# Changing a minibinder against a Bacteroidota phosphoribosylpyrophosphate synthetase

The starting design was a helical minibinder of 68 residues with no well-defined position on its target, a phosphoribosylpyrophosphate synthetase from Bacteroidota. All structures and binding changes described here were predicted by computation, not observed in experiments.

Target sequence, possibly a single domain of the protein: MYDYTTLSEAISGLQERGYTYDFNLRPDCLHCPELDRQLSPDEFTITETYRFEGMSNPDDNAVVYGIASNDGLKGTFVDAYGTYADTVSEQMIQKLNFRR

Starting binder sequence: QSAEEELNNLFKQFVKAAHRGDEDLARDIVREFRRLVRRGGVSPARAQFYLREMRATRPDLKELILLQ

Predicted starting complex, target first:
Amino acid sequence: MYDYTTLSEAISGLQERGYTYDFNLRPDCLHCPELDRQLSPDEFTITETYRFEGMSNPDDNAVVYGIASNDGLKGTFVDAYGTYADTVSEQMIQKLNFRR
Amino acid sequence: QSAEEELNNLFKQFVKAAHRGDEDLARDIVREFRRLVRRGGVSPARAQFYLREMRATRPDLKELILLQ
Repeated sequence: MYDYTTLSEAISGLQERGYTYDFNLRPDCLHCPELDRQLSPDEFTITETYRFEGMSNPDDNAVVYGIASNDGLKGTFVDAYGTYADTVSEQMIQKLNFRR
Repeated sequence: QSAEEELNNLFKQFVKAAHRGDEDLARDIVREFRRLVRRGGVSPARAQFYLREMRATRPDLKELILLQ
């Protein structure tokens, strides 16, 4: 586990450790546009989590996740300001575990 | 939705550009970011959060912040 002061440092640190792909949140999966790949909740593991809180607004949060797929893809998913819109599935919300 | 996703992607691209010292790309990304925010569909609080993080990444690039 590493100790990062800012979100940008955590992202850069993860990229240096091989988490070079970008993942975007979809209602029931993560999408890697670079490879046109979609990962269901059963197809990836969260290997690292770094949380950052805003000073003036407690809802002003960001989390960066290190994502490893079952077949060896590594990348980052950045969730700034909490959960995406109301289209995110319950399974994905539970998988991402916003309280760690 | 896609506007919020687009902001997230622009922020990640900014971090990459700043890390490798590509200042022209970093400035282009900031301009695209501000254009997207002006179009609407994105909460001002989320936009402000990303702007603060970009300034924290490269506090020495105040000309990028001033370009708006």

Each variant was made from the running best, initially the starting design, and compared with it.

## p.Arg46Asn + p.Glu53Ala

The pair p.Arg46Asn + p.Glu53Ala was predicted to bind worse and was dropped. It removed two charged side chains from binder helix 3, but neither design docked reliably, so contacts could not explain the loss.

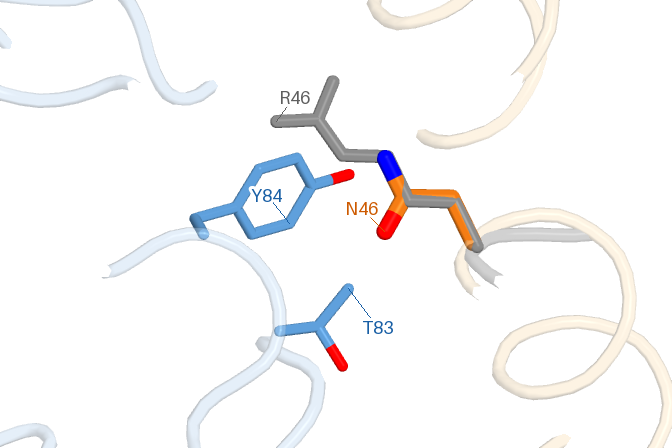
Position 46 in p.Arg46Asn (old side chain gray, new orange) with target Thr83 and Tyr84 (blue), the old binder laid onto the new pose. These views use one predicted model apiece and draw its polar contacts as dashes; the text goes by what most predictions agree on, which may be fewer bonds.

## p.Gln1Tyr

The change p.Gln1Tyr left predicted binding about the same and was not kept. With an aromatic ring at its N-terminus, the binder still lacked a clear placement.

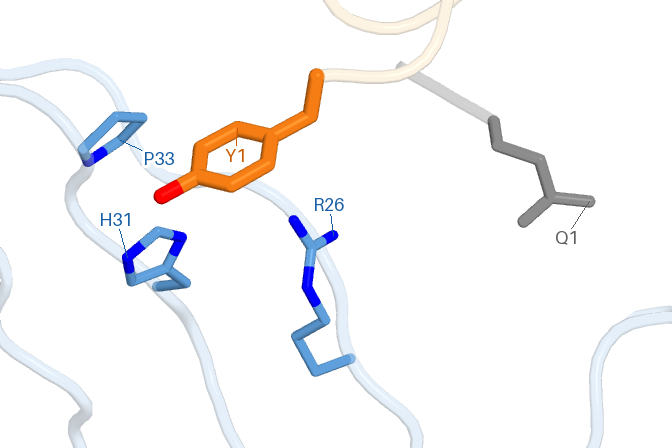
The change p.Gln1Tyr with target Arg26, His31 and Pro33, the old binder laid onto the new pose.

## p.Gln1Glu

The calculation was indifferent to p.Gln1Glu. A negative charge at the same position did not settle the docking either, and the starting design remained the running best.

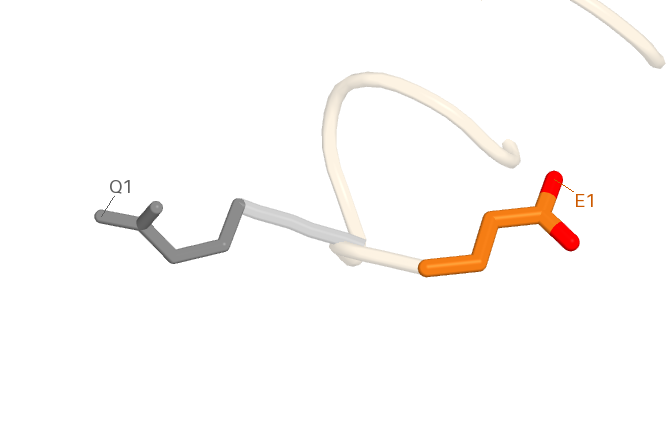
The change p.Gln1Glu, the old binder laid onto the new pose, with no target residue near enough to draw.

## p.Arg46Ile

The variant p.Arg46Ile came out about level in the prediction and was set aside. Trading a positive charge for a branched hydrocarbon on helix 3 left the binding mode unresolved.

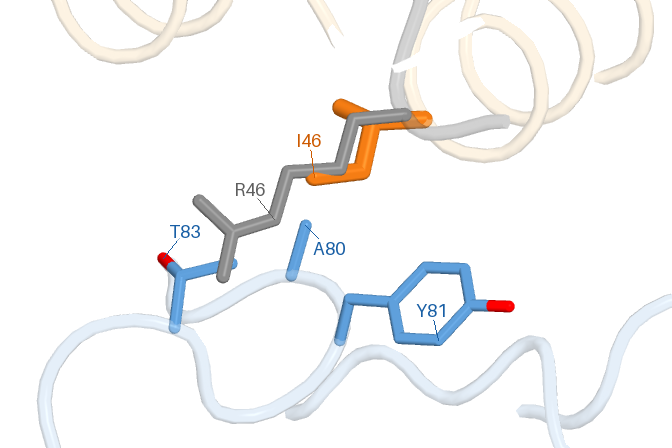
The change p.Arg46Ile with target Ala80, Tyr81 and Thr83.

## p.Asn8Thr

The change p.Asn8Thr was predicted to strengthen binding and entered the running best. The binder now took a defined position, with Thr8 on helix 1 resting against target Val78. Threonine has a methyl group that asparagine lacks, which probably suited this nonpolar neighbor.

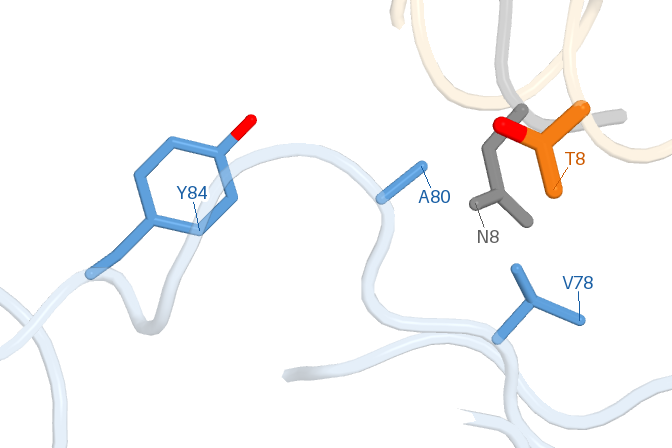
The change p.Asn8Thr with target Val78, Ala80 and Tyr84.

## p.Phe11Asn

With p.Phe11Asn, the modelled interface deteriorated sharply. Binder Phe11 had lain against Leu7, Ser8 and Ile11 on a target helix, and the variant no longer docked reliably. A small polar amide presumably could not cover this largely hydrophobic patch, so Phe11 stayed.

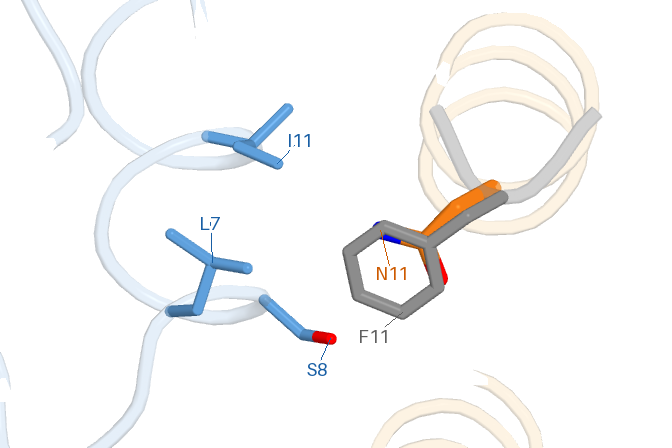
The change p.Phe11Asn with target Leu7, Ser8 and Ile11.

## p.Ala45Asn

The change p.Ala45Asn made little difference to predicted binding and was not adopted. Neither side chain at this helix 3 position touched the target consistently. A salt bridge from binder Arg52 to target Asp60 disappeared without evident cost.

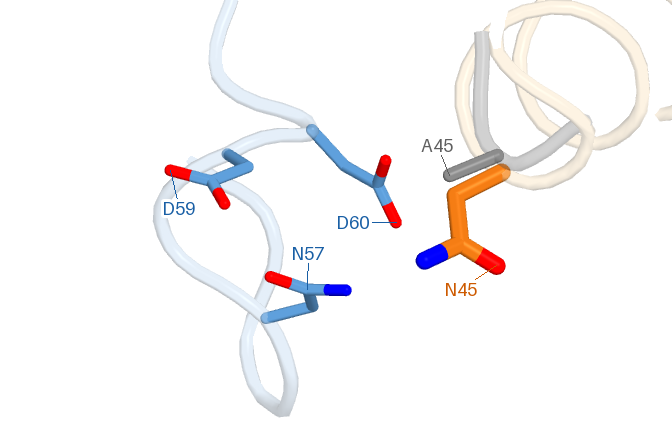
The change p.Ala45Asn with target Asn57, Asp59 and Asp60.

## p.Asn9Arg + p.Thr57Val

The variant p.Asn9Arg + p.Thr57Val was predicted to bind far better and became the running best. On helix 1, Arg9 lay against target Asp22, as Asn9 had; its positive charge may have complemented the acid, although no salt bridge appeared. On helix 3, Thr57 had hydrogen-bonded to target Ser8, which Val57 only grazed. These contacts did not readily explain so large a gain, and neither change could be credited alone.

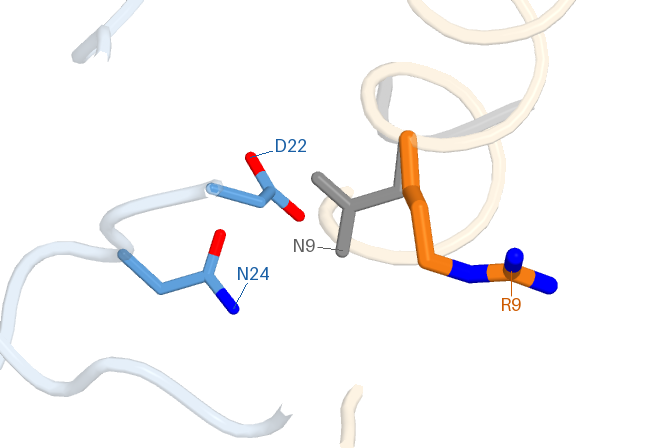
The change p.Asn9Arg with target Asp22 and Asn24.

## p.Thr8Ser

The calculation strongly disfavored p.Thr8Ser, and Thr8 was retained. Serine kept the hydroxyl but lacked the methyl group, and the binder lost its defined placement. With asparagine also inferior here, the nonpolar contact with target Val78 was the likeliest source of threonine's advantage.

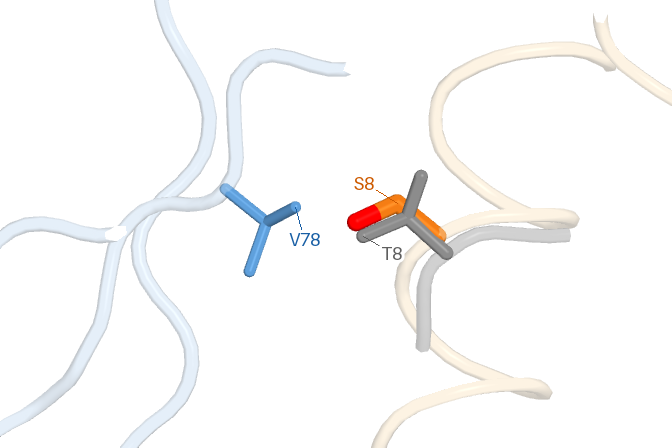
The change p.Thr8Ser with target Val78.

## p.Lys12Arg + p.Ala45Gly

The pair p.Lys12Arg + p.Ala45Gly came out far behind in the prediction and was discarded. On helix 1, Lys12 had formed a salt bridge with target Asp22 and hydrogen bonds with Gln15 and Thr76. Arg12 still touched Asp22 and Val78 and bonded to the Thr76 backbone, but it lost the salt bridge and the bonds to Gln15 and the Thr76 side chain, reaching Asn24 and the Phe23 backbone instead.

Binder Ala45 had by now been touching target Tyr81 and bonding to it through its own backbone, whereas Gly45 only brushed that residue, Asp59 and Asp60. A new contact between binder Glu53 and target Leu7 did not compensate. Either change could have caused the loss.

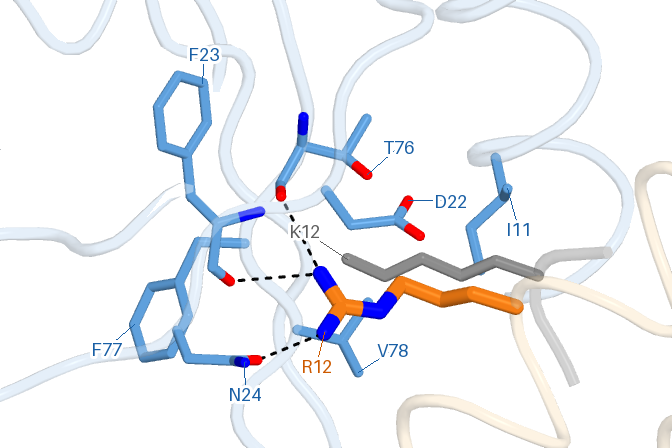
The change p.Lys12Arg with target Ile11, Asp22, Phe23, Asn24, Thr76, Phe77 and Val78.

## p.Val15Arg

The change p.Val15Arg was predicted to weaken binding greatly and was rejected. Val15 on helix 1 had nestled against target Ser8, Ile11 and Ser12. A long, charged arginine probably could not fit there, and no dependable docking remained.

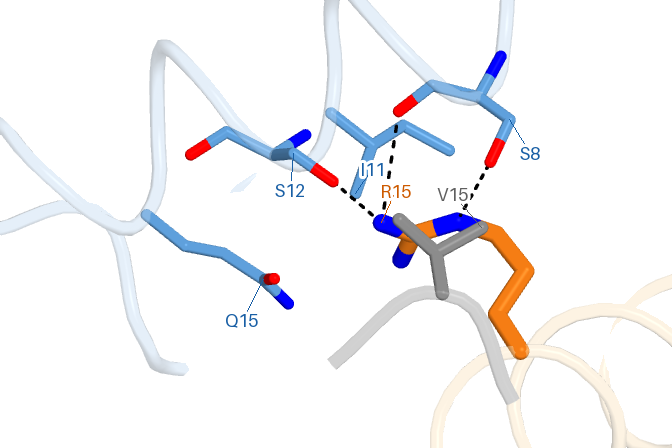
The change p.Val15Arg with target Ser8, Ile11, Ser12 and Gln15.

## p.Ala45Ile + p.Glu53Tyr

The variant p.Ala45Ile + p.Glu53Tyr was predicted to bind far worse and was dropped. Binder Ala45 had met target Tyr81, while Glu53 had hydrogen-bonded to the backbone and side chain of target Ser8. With both enlarged, the placement became uncertain. Crowding or loss of the carboxylate may have been responsible, but the paired changes could not be separated.

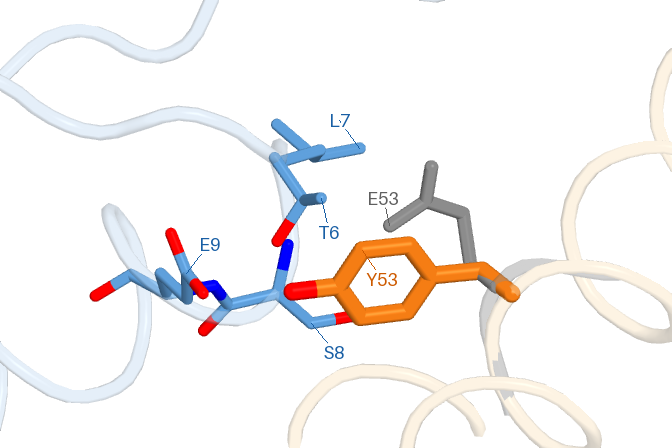
The change p.Glu53Tyr with target Thr6, Leu7, Ser8 and Glu9, the variant laid onto the earlier design's pose.

## p.Gln1Glu, revisited

On the current running best, p.Gln1Glu left predicted binding essentially unchanged and was not kept. Both side chains only skimmed target Asn24, Arg26 and Pro33, so the added charge formed no salt bridge. Binder Ala45 lost its backbone hydrogen bond to target Tyr81 with no clear penalty.

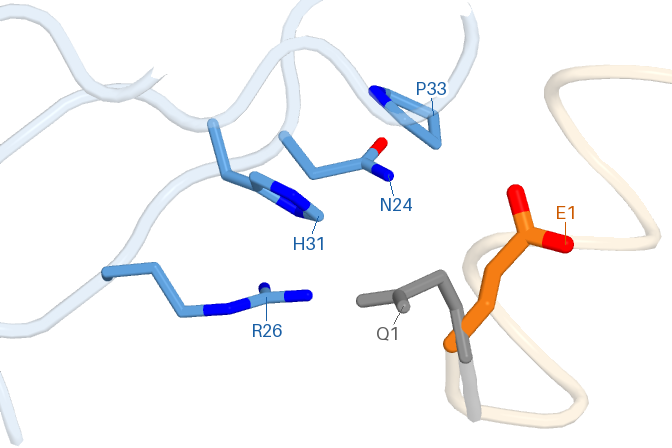
The change p.Gln1Glu with target Asn24, Arg26, His31 and Pro33.

## p.Glu53Ile

The modelled interface deteriorated severely with p.Glu53Ile, so Glu53 stayed. An isoleucine side chain could not accept the hydrogen bonds from target Ser8, and the binder no longer settled in a clear position. This single change suggested that the polar contact helped anchor helix 3.

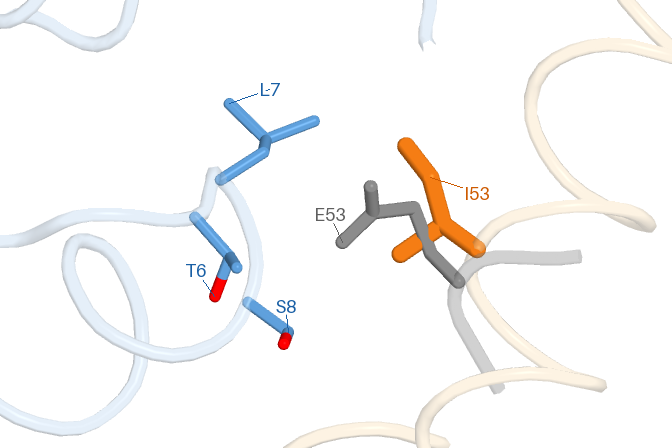
The change p.Glu53Ile with target Thr6, Leu7 and Ser8.

## p.Tyr50Ser

The change p.Tyr50Ser was heavily disfavored by the calculation and was discarded. Tyr50 on helix 3 had made only glancing contact with target Leu7, Val78 and Ala80, too little to explain why docking became unreliable. Its ring may have supported neighboring side chains or the binder's own fold.

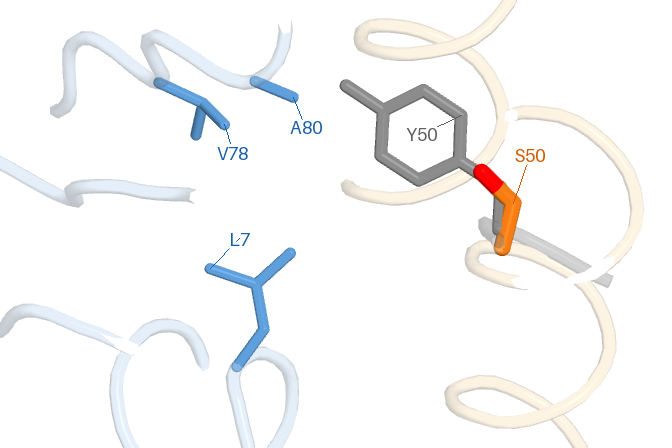
The change p.Tyr50Ser with target Leu7, Val78 and Ala80.

## p.Phe49Ile

The variant p.Phe49Ile came out ahead in the prediction and became the running best. On helix 3, Phe49 had contacted target Leu7, Ala62 and Tyr81; Ile49 met Asp60, Ala80 and Tyr81. Binder Tyr50 now pressed against target Ala80, and Glu53 against Leu7, although target Tyr81 lost its hydrogen bond with Ala45 and its contact with Arg46. The smaller, branched side chain may have let the helix seat more snugly.

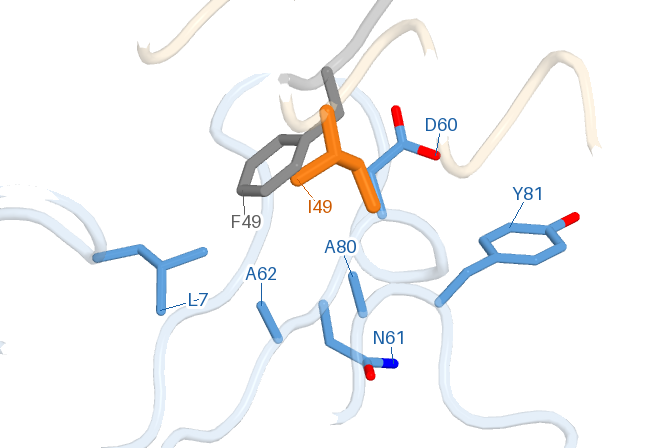
The change p.Phe49Ile with target Leu7, Asp60, Asn61, Ala62, Ala80 and Tyr81.

## p.Ala47Trp + p.Ile49Phe

The pair p.Ala47Trp + p.Ile49Phe was predicted to weaken binding and was not carried forward. Position 47 on helix 3 had no lasting target contact with either side chain, and Phe49 returned to its former partners. Binder Phe11 and Lys12 gained packing against target Ser8 and Ile11, but Ala45, Tyr50 and Glu53 lost theirs against Tyr81, Ala80 and Leu7, respectively. Given the previous variant, restoring phenylalanine was a plausible cause, though Trp47 may have contributed.

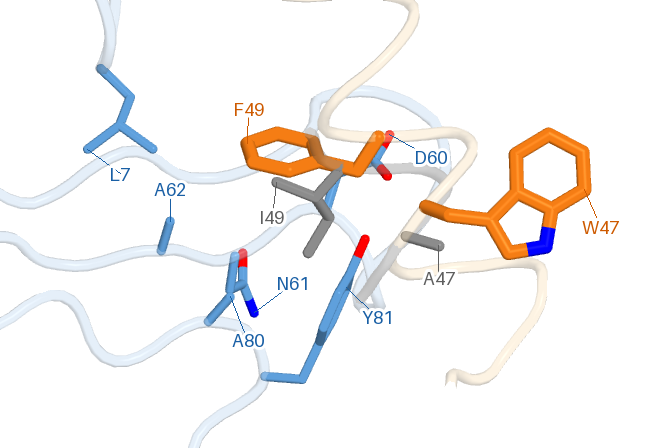
The changes p.Ala47Trp + p.Ile49Phe with target Leu7, Asp60, Asn61, Ala62, Ala80 and Tyr81.

## p.Ala45Val

Predicted binding held about steady with p.Ala45Val, and Ala45 was retained. Valine leaned on target Tyr81 as alanine had, while binder Arg46 lost its packing against target Ala80. The extra bulk seemed tolerated but brought no advantage.

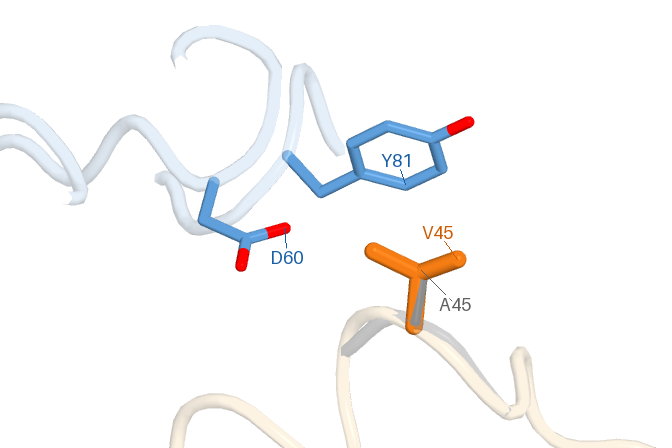
The change p.Ala45Val with target Asp60 and Tyr81.

## The final design

The overall best carried p.Asn8Thr + p.Asn9Arg + p.Phe49Ile + p.Thr57Val. It was predicted to bind far better than the starting design, with a confidently modelled interface.

Final binder sequence: QSAEEELTRLFKQFVKAAHRGDEDLARDIVREFRRLVRRGGVSPARAQIYLREMRAVRPDLKELILLQ

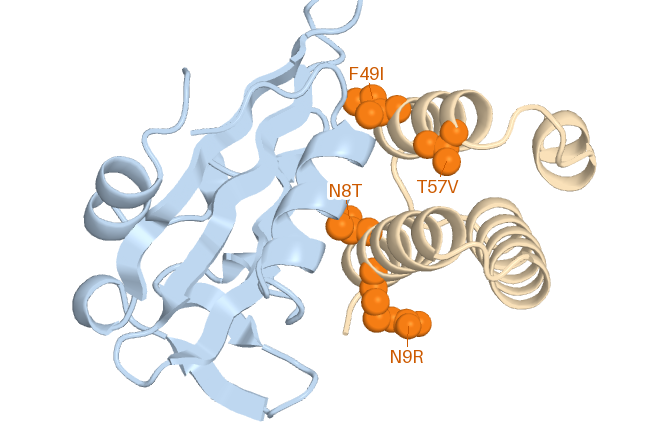
The whole final complex, with the target pale blue, the binder pale orange and side chains that differ from the start as orange spheres.

## What this target wants from a binder

On binder helix 1, the predictions favored threonine at position 8 against target Val78, a hydrophobic ring at 11 against Leu7 and Ile11, and compact valine at 15 against the same target helix. Binder Lys12 paired with target Asp22, and Arg9 and Val57 were favored as a pair. Binder Glu5 formed a salt bridge with target Arg26, and His19 hydrogen-bonded to Ser12 and Glu16, but neither was varied.

On helix 3, the predictions favored isoleucine over phenylalanine at 49, beside target Asp60, Ala80 and Tyr81, along with tyrosine at 50 and glutamate at 53 to bond with target Ser8. Binder Arg46 and Arg52 added polar links to the target's Ala80 backbone and Asp60.

Single changes at binder positions 1 and 45 offered no predicted gain. The changes to avoid, by the calculation, were removing the methyl at 8, replacing the rings at 11 or 50 with small polar groups, placing a long charged residue at 15, and exchanging the carboxylate at 53 for a hydrocarbon.